Student: The target is a rhodanese domain-containing protein from an uncultured Sulfurovum species. Its sequence is: MMKINLLLILLTVNLLSKTEIGCNVLLKQEPMGCSVPNVLTESKPLIVVDTPILKKNITAISEQLDVVEVLHEDKKLKIERLLVDKFQTCPPFCIEPMNIQDVKTVGELETLAFIEKLKEKQAQLLVDVRENRLYQSATIPGAVNLPLRMLEDKSQYQTAVLELLGAKTFLNKGKRKWTFKNVQSLLIFGNSVSSNEASRAIKKLLALGYPSHKLRYYRAGINAWTALGLSTYSSK

The starting design is a 75-residue minibinder: MSKLEELRRERRELIREFMEWLNEEGPKIMERAEKGAGTKEGKKAMKEFEELREKYMKKYKKLEKEIEEEEEEEE

Predicted complex (target, then binder):
Amino acid sequence: MMKINLLLILLTVNLLSKTEIGCNVLLKQEPMGCSVPNVLTESKPLIVVDTPILKKNITAISEQLDVVEVLHEDKKLKIERLLVDKFQTCPPFCIEPMNIQDVKTVGELETLAFIEKLKEKQAQLLVDVRENRLYQSATIPGAVNLPLRMLEDKSQYQTAVLELLGAKTFLNKGKRKWTFKNVQSLLIFGNSVSSNEASRAIKKLLALGYPSHKLRYYRAGINAWTALGLSTYSSK
Amino acid sequence: MSKLEELRRERRELIREFMEWLNEEGPKIMERAEKGAGTKEGKKAMKEFEELREKYMKKYKKLEKEIEEEEEEEE
């Protein structure tokens, strides 16, 4: 309910217009910025077309990328971009990078490139750190769910999660120590720029000793992803 | 799909499956362990959690060995 309403609100607020979907994809030819020349149409209610015609509103993701295929739960999923309507505001179109220490902030195109490399099967994970109910409602195809709370020091899950990421543990004078020599590379996202679960997860991993070059931060989160018209997956 | 690609896909799927289990069943086991702390019931709950974790870690380590062997052959 709430997630569905939030998704609809994002779609109506986030109009992935024609030319500047993702500031790092669309090159502005003249006045710079994340805004399009705003063709203010008179505000007549759009008639919602309740037909398969919605499939015809799929557009290329970028000049060189039409679709990304990914395996999720052994299903072949496609990430496509819907052409969305035009009322654009910041965010998500004006999200500046905020690196956490040496961890790079990435946008949707770098995230899509990361997802494409999952086909090459490198030691990489796309990680949704939101609570499980949000993940099941809608996630980025290919993501695994690692809720932030499982990384907390008091969590009984922390040891198991870190070991499955490839970390190894031992006791030194009765204290647990971790090594991170051969860990997964993680691209971490949460809900939006206004939520902090992704940044907190990254800071926690760094504090535990996770190598920063193995982490990437999709700060814009799934709200921006859906606002850009990119496909999600629901496992309900 | 090469053998190495398939093995890496299997490792990623194993991680996803374990996280799915943790999200769905983990809280139920931990509630039992907390309610029964210090009792036979609580110890049984913690043993169930550890046995499943060990099952996944055994599969994970096997996949890691197979992946390492394939990476050496492809060099």

What is the site like?

Tutor: The binder's two helices cover a hydrophobic patch that includes target L125, L146, Y157 and L164, bordered by polar residues such as E73, K121 and N132. All structures and binding effects here are computed estimates that await experimental testing.

Student: Taking this design as the parent sequence, what does the binder variant E5H+R9E+I15W do?

Tutor: Predicted binding is much weaker, with no reliable placement on the target. Glutamate may repel target D74, formerly paired with binder R9, and tryptophan may crowd target L125, but the edits cannot be separated.

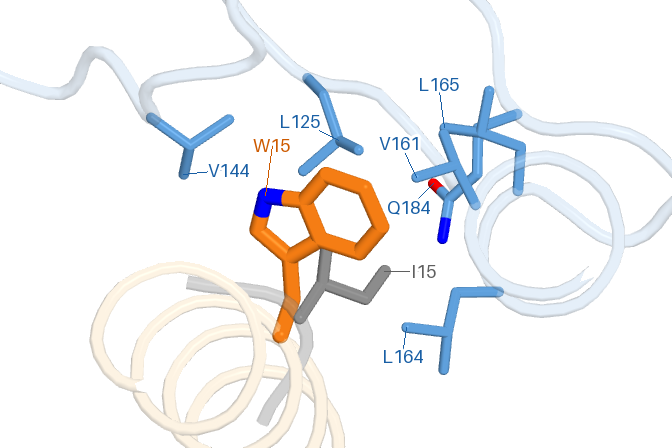
I15W is shown near target L125 and Q184, with the old side chain gray, the new one orange and target residues blue. Only one of the repeated predictions is pictured each time, with dashes for its possible hydrogen bonds; the text goes by what most predictions agree on, which may be fewer bonds.

Student: What about R9N+F49D?

Tutor: Predicted binding is essentially unchanged, so the parent sequence stays. Binder N9 still rests against target L71 without the salt bridge to D74, while binder D49 only grazes target Y157. Neither that bridge nor the phenylalanine seems essential.

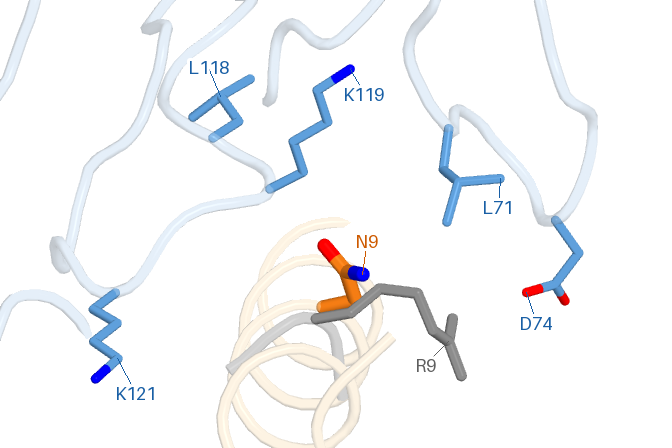
R9N is shown with target L71 and D74.

Student: And R9L+R11I+N23R?

Tutor: This variant has much weaker predicted binding and no dependable pose. Binder N23 hydrogen-bonds to target N145 while nestling against N132 and P147. Arginine may be too long there, though the other edits could contribute.

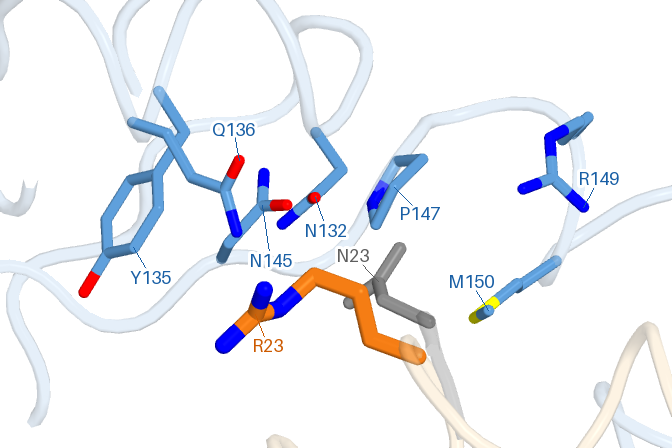
N23R appears among target N132, N145 and P147.

Student: How does R8K+F18L fare?

Tutor: Predicted binding is much weaker. Lysine preserves the hydrogen bond to the target's K121 backbone, but leucine reaches only target L164, whereas phenylalanine also covers A160. Binder N23 loses a hydrogen bond too, so a poorer central fit may be responsible.

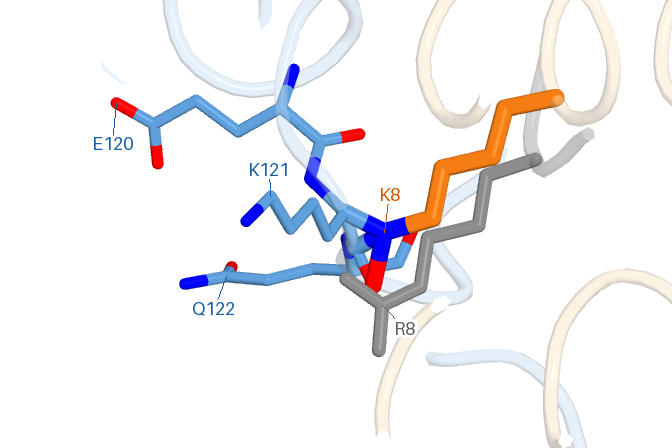
R8K is drawn beside target E120, K121 and Q122.

Student: What happens with R9F+I15E+L22E?

Tutor: Predicted binding becomes much weaker, and the binder's placement is uncertain. In the parent sequence, I15 touches target L125, and L22 touches target M150 and Y157. Burying charges against these nonpolar groups is probably costly.

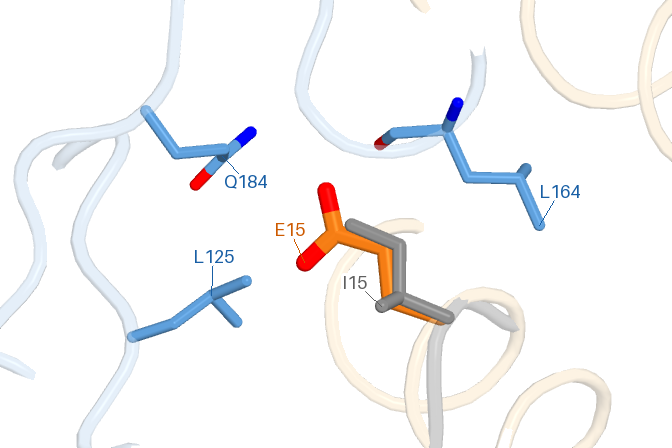
I15E is laid onto the earlier design's pose, near target L125, L164 and Q184.

Student: And N23Q+P27A+F49Y?

Tutor: Here predicted binding is weaker. The longer glutamine still contacts target N132 and P147 but gives up the hydrogen bonds to N145, suggesting that amide reach matters. Binder R53 also loses its salt bridge to target E163, so the cause may be shared.

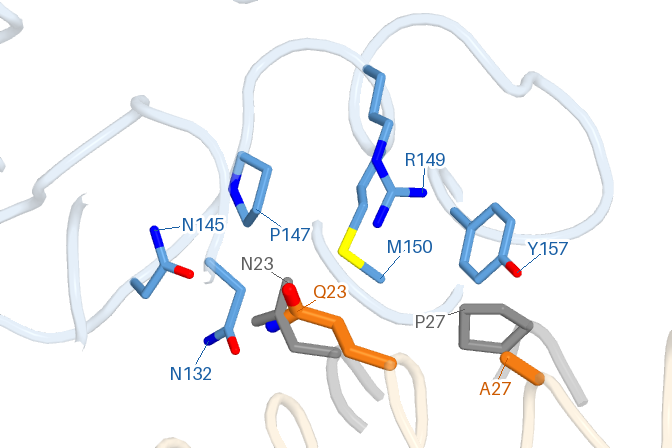
N23Q+P27A is shown with target N132, N145 and Y157.

Student: What does N23D+E24K+Y60F do?

Tutor: It gives much weaker predicted binding, without a trustworthy pose. Aspartate lacks asparagine's side-chain hydrogen-bond donor near target N145, and lysine replaces a glutamate that bonds to target Q136. Either could matter, as could removing the tyrosine hydroxyl.

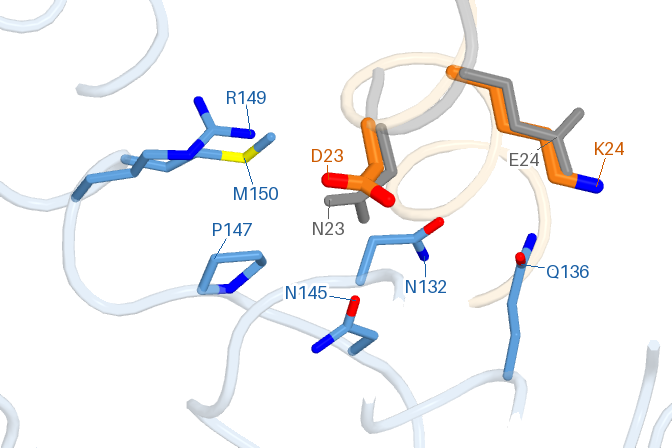
N23D+E24K is overlaid on the earlier design's pose, beside target N132, Q136 and N145.

Student: How about R8K+R16E?

Tutor: Predicted binding is weaker. Binder R16 forms a salt bridge with target E73 and lies against V144, whereas glutamate hardly reaches V144 and may be repelled by E73. This time, binder K8 also loses the backbone bond to target K121.

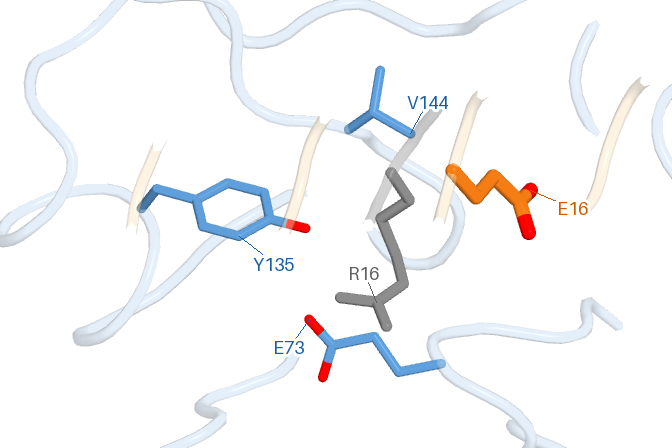
R16E appears with target E73, Y135 and V144.

Student: And R8L+M30W+G36Y?

Tutor: Predicted binding is stronger, and this becomes the parent sequence. Leucine trades a backbone hydrogen bond for packing against target K121 and Q122, whose side chains have nonpolar stems. Tryptophan retains methionine's contacts with target Q156 and Y157, while binder Y36 makes no lasting contact. Elsewhere, binder L4 meets target K121, and binder E64 pairs with target K168. No single edit can take the credit.

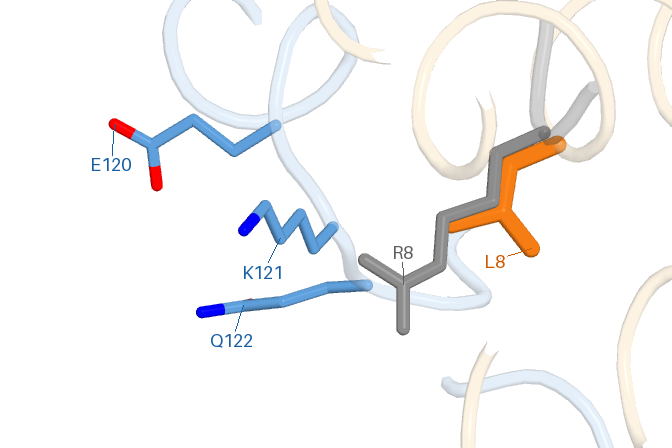
R8L is shown beside target K121 and Q122.

Student: What comes of E13L+E24Y?

Tutor: Much weaker predicted binding, with no convincing pose. Removing the negative charge near target D74 looks helpful on paper, so losing binder E24's hydrogen bond to target Q136 is a plausible, unproven cause.

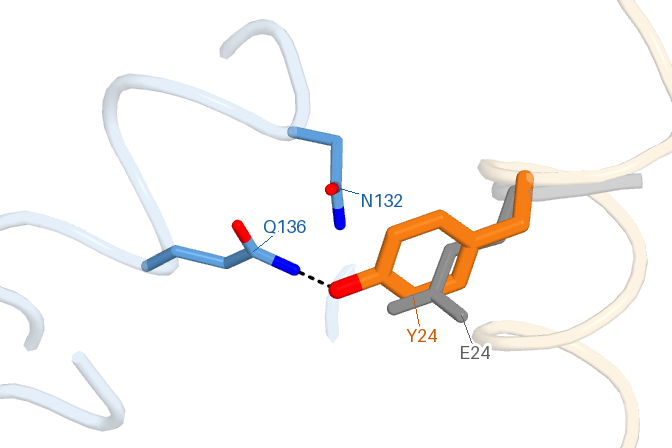
E24Y is drawn with target N132 and Q136.

Student: What about Y60F+L63I?

Tutor: Predicted binding is much weaker. In this parent sequence, Y60 hydrogen-bonds to the target's L164 backbone, and phenylalanine keeps only the packing. Binder position 63 has no stable target contact either way. The hydroxyl may matter, but so may isoleucine's lower preference for helices.

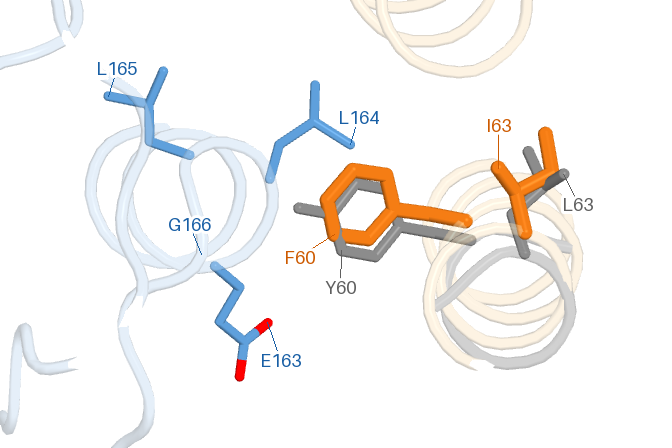
Y60F+L63I is shown with target L164 and G166.

Student: And L8P+R11H?

Tutor: Predicted binding is much weaker, and no reliable pose emerges. Proline replaces the leucine lying against target K121 and Q122 and probably distorts the first helix. Binder R11 has little contact to lose, although histidine's effect is not isolated.

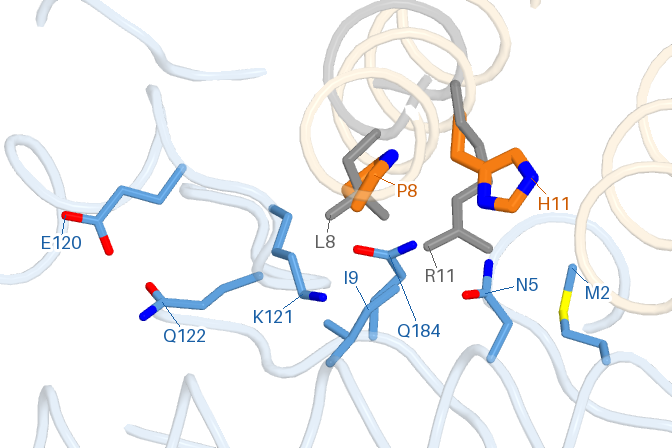
L8P+R11H appears with target K121, Q122 and Q184.

Student: How does L8K+F18W compare?

Tutor: Its predicted binding is much weaker. Lysine bonds to the target's K121 backbone but loses Q122, and binder L4 no longer touches K121. Tryptophan, like leucine earlier, keeps target L164 but misses A160, suggesting that phenylalanine's shape suits this spot.

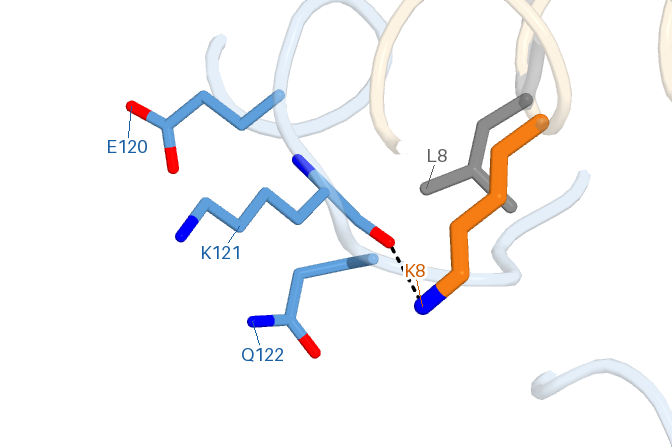
L8K is drawn near target K121 and Q122.

Student: What does M19L+E20Q do?

Tutor: It makes predicted binding stronger, and both edits join the parent sequence. Leucine keeps target N145 and L146 while exchanging V161 for V144 and L164. Glutamine hydrogen-bonds to target N132, where glutamate has no steady partner. The branched side chain's fit, the new bond or both may help.

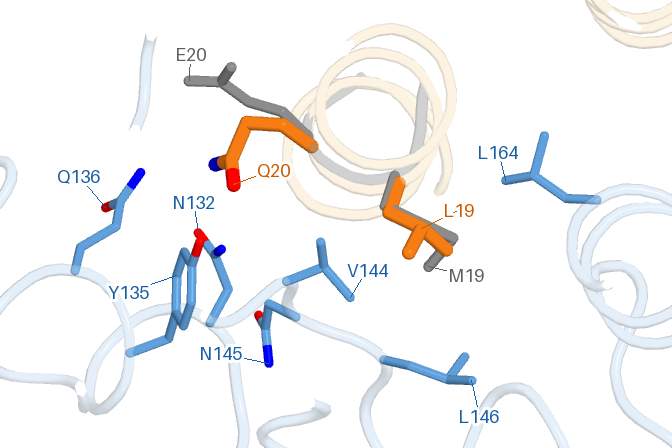
M19L+E20Q is shown among target N132, V144, L146 and L164.

Student: And L8E+I15R+E74R?

Tutor: Predicted binding turns much weaker. Binder E8 gains a salt bridge to target K121, but binder position 74 loses its own. Arginine at binder position 15 loses target L125 and puts charge beside L164, probably a poor match for that hydrophobic surface.

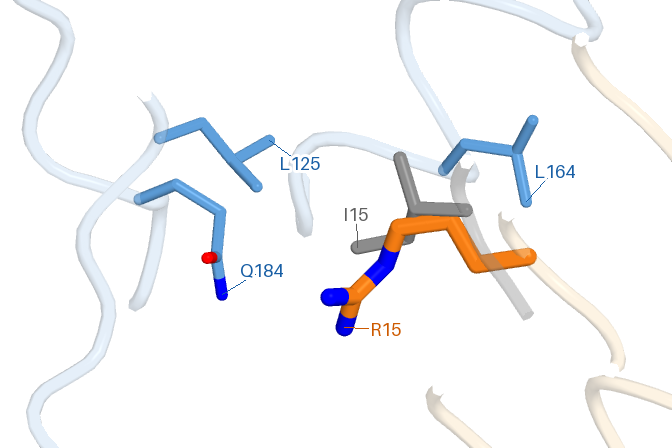
I15R appears beside target L125, L164 and Q184.

Student: What happens with E5Q+R11Q?

Tutor: Predicted binding is stronger, so both edits are carried forward. Binder Q5 hydrogen-bonds to the target's K119 backbone and adds contact with E120. Binder Q11 bonds to target Q184, which arginine only brushes. Neutral amides seem to suit this polar edge, though their separate contributions are unknown.

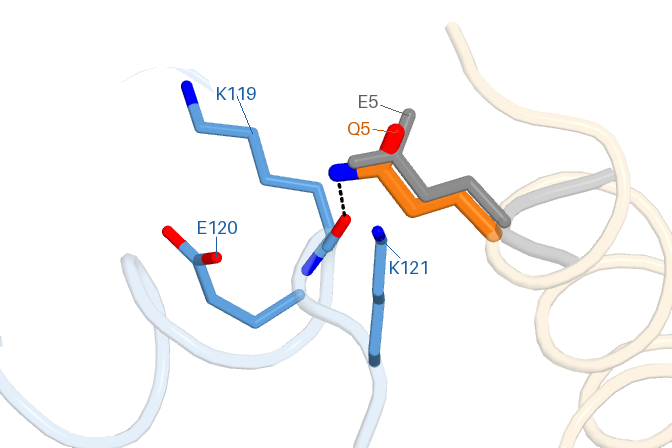
E5Q is shown with target K119, E120 and K121.

Student: How about L14H+Y60F+E70Q?

Tutor: Predicted binding is about level, and the parent sequence is retained. Binder positions 14 and 70 have no persistent target contact. Phenylalanine loses backbone hydrogen bonds to target L164 and G166, but binder M57 gains packing and binder K61 pairs with target E163, perhaps compensating. Losing the hydroxyl is therefore not always costly, and may not explain Y60F+L63I by itself.

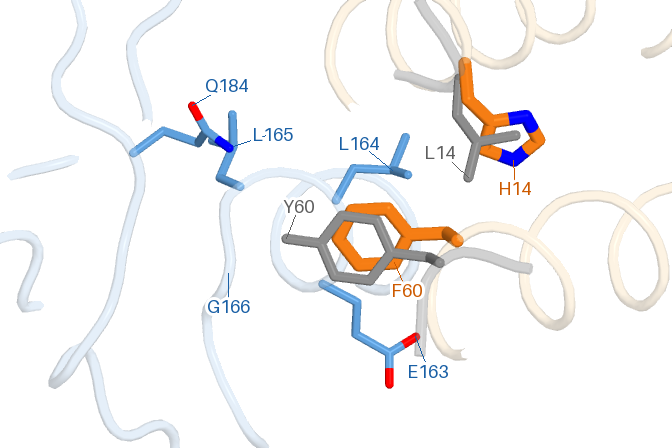
Y60F+L14H is drawn with target E163, L164, G166 and Q184.

Student: Which design is best overall?

Tutor: The one carrying E5Q+R8L+R11Q+M19L+E20Q+M30W+G36Y, whose predicted binding is much stronger than the starting design's: MSKLQELLREQRELIREFLQWLNEEGPKIWERAEKYAGTKEGKKAMKEFEELREKYMKKYKKLEKEIEEEEEEEE

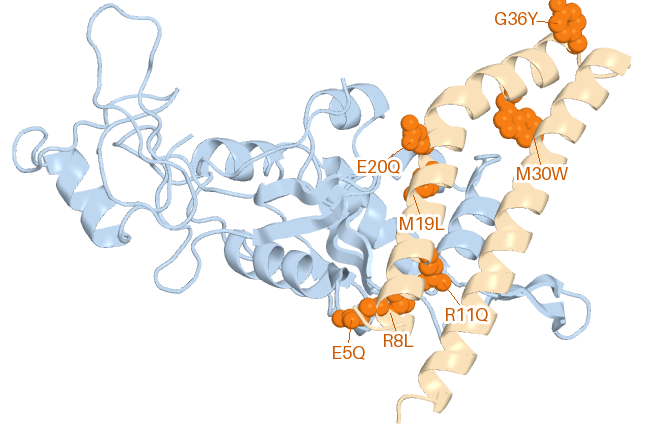
The whole final complex shows the target in pale blue and the binder in pale orange, with side chains that differ from the start as orange spheres.

Student: So what does this target want from a binder?

Tutor: The predictions favor a hydrophobic stripe on the first helix, with binder I15, F18, L19 and L22 covering target L125, L146, L164 and M150, and binder W30 against target Y157. At the edge around target K121, they favor leucine at binder position 8, flanked by glutamines at 5 and 11.

Around that stripe, they favor matched polar partners: binder R16 with target E73, N23 with target N145, and E24 with target Q136. Binder R12 bonds to the target's L118 backbone, though no variant tests it. The second helix adds Y60 against target L164 and salt bridges to target E163 and K168. Binder Q20's bond to target N132 is absent from the final model, so it looks less central.

Because the edits come in groups, these lessons are inferences. The predictions disfavor charge at binder positions 15 and 22, an acid at 16, proline at 8, and the replacements tried for F18, N23 and E24.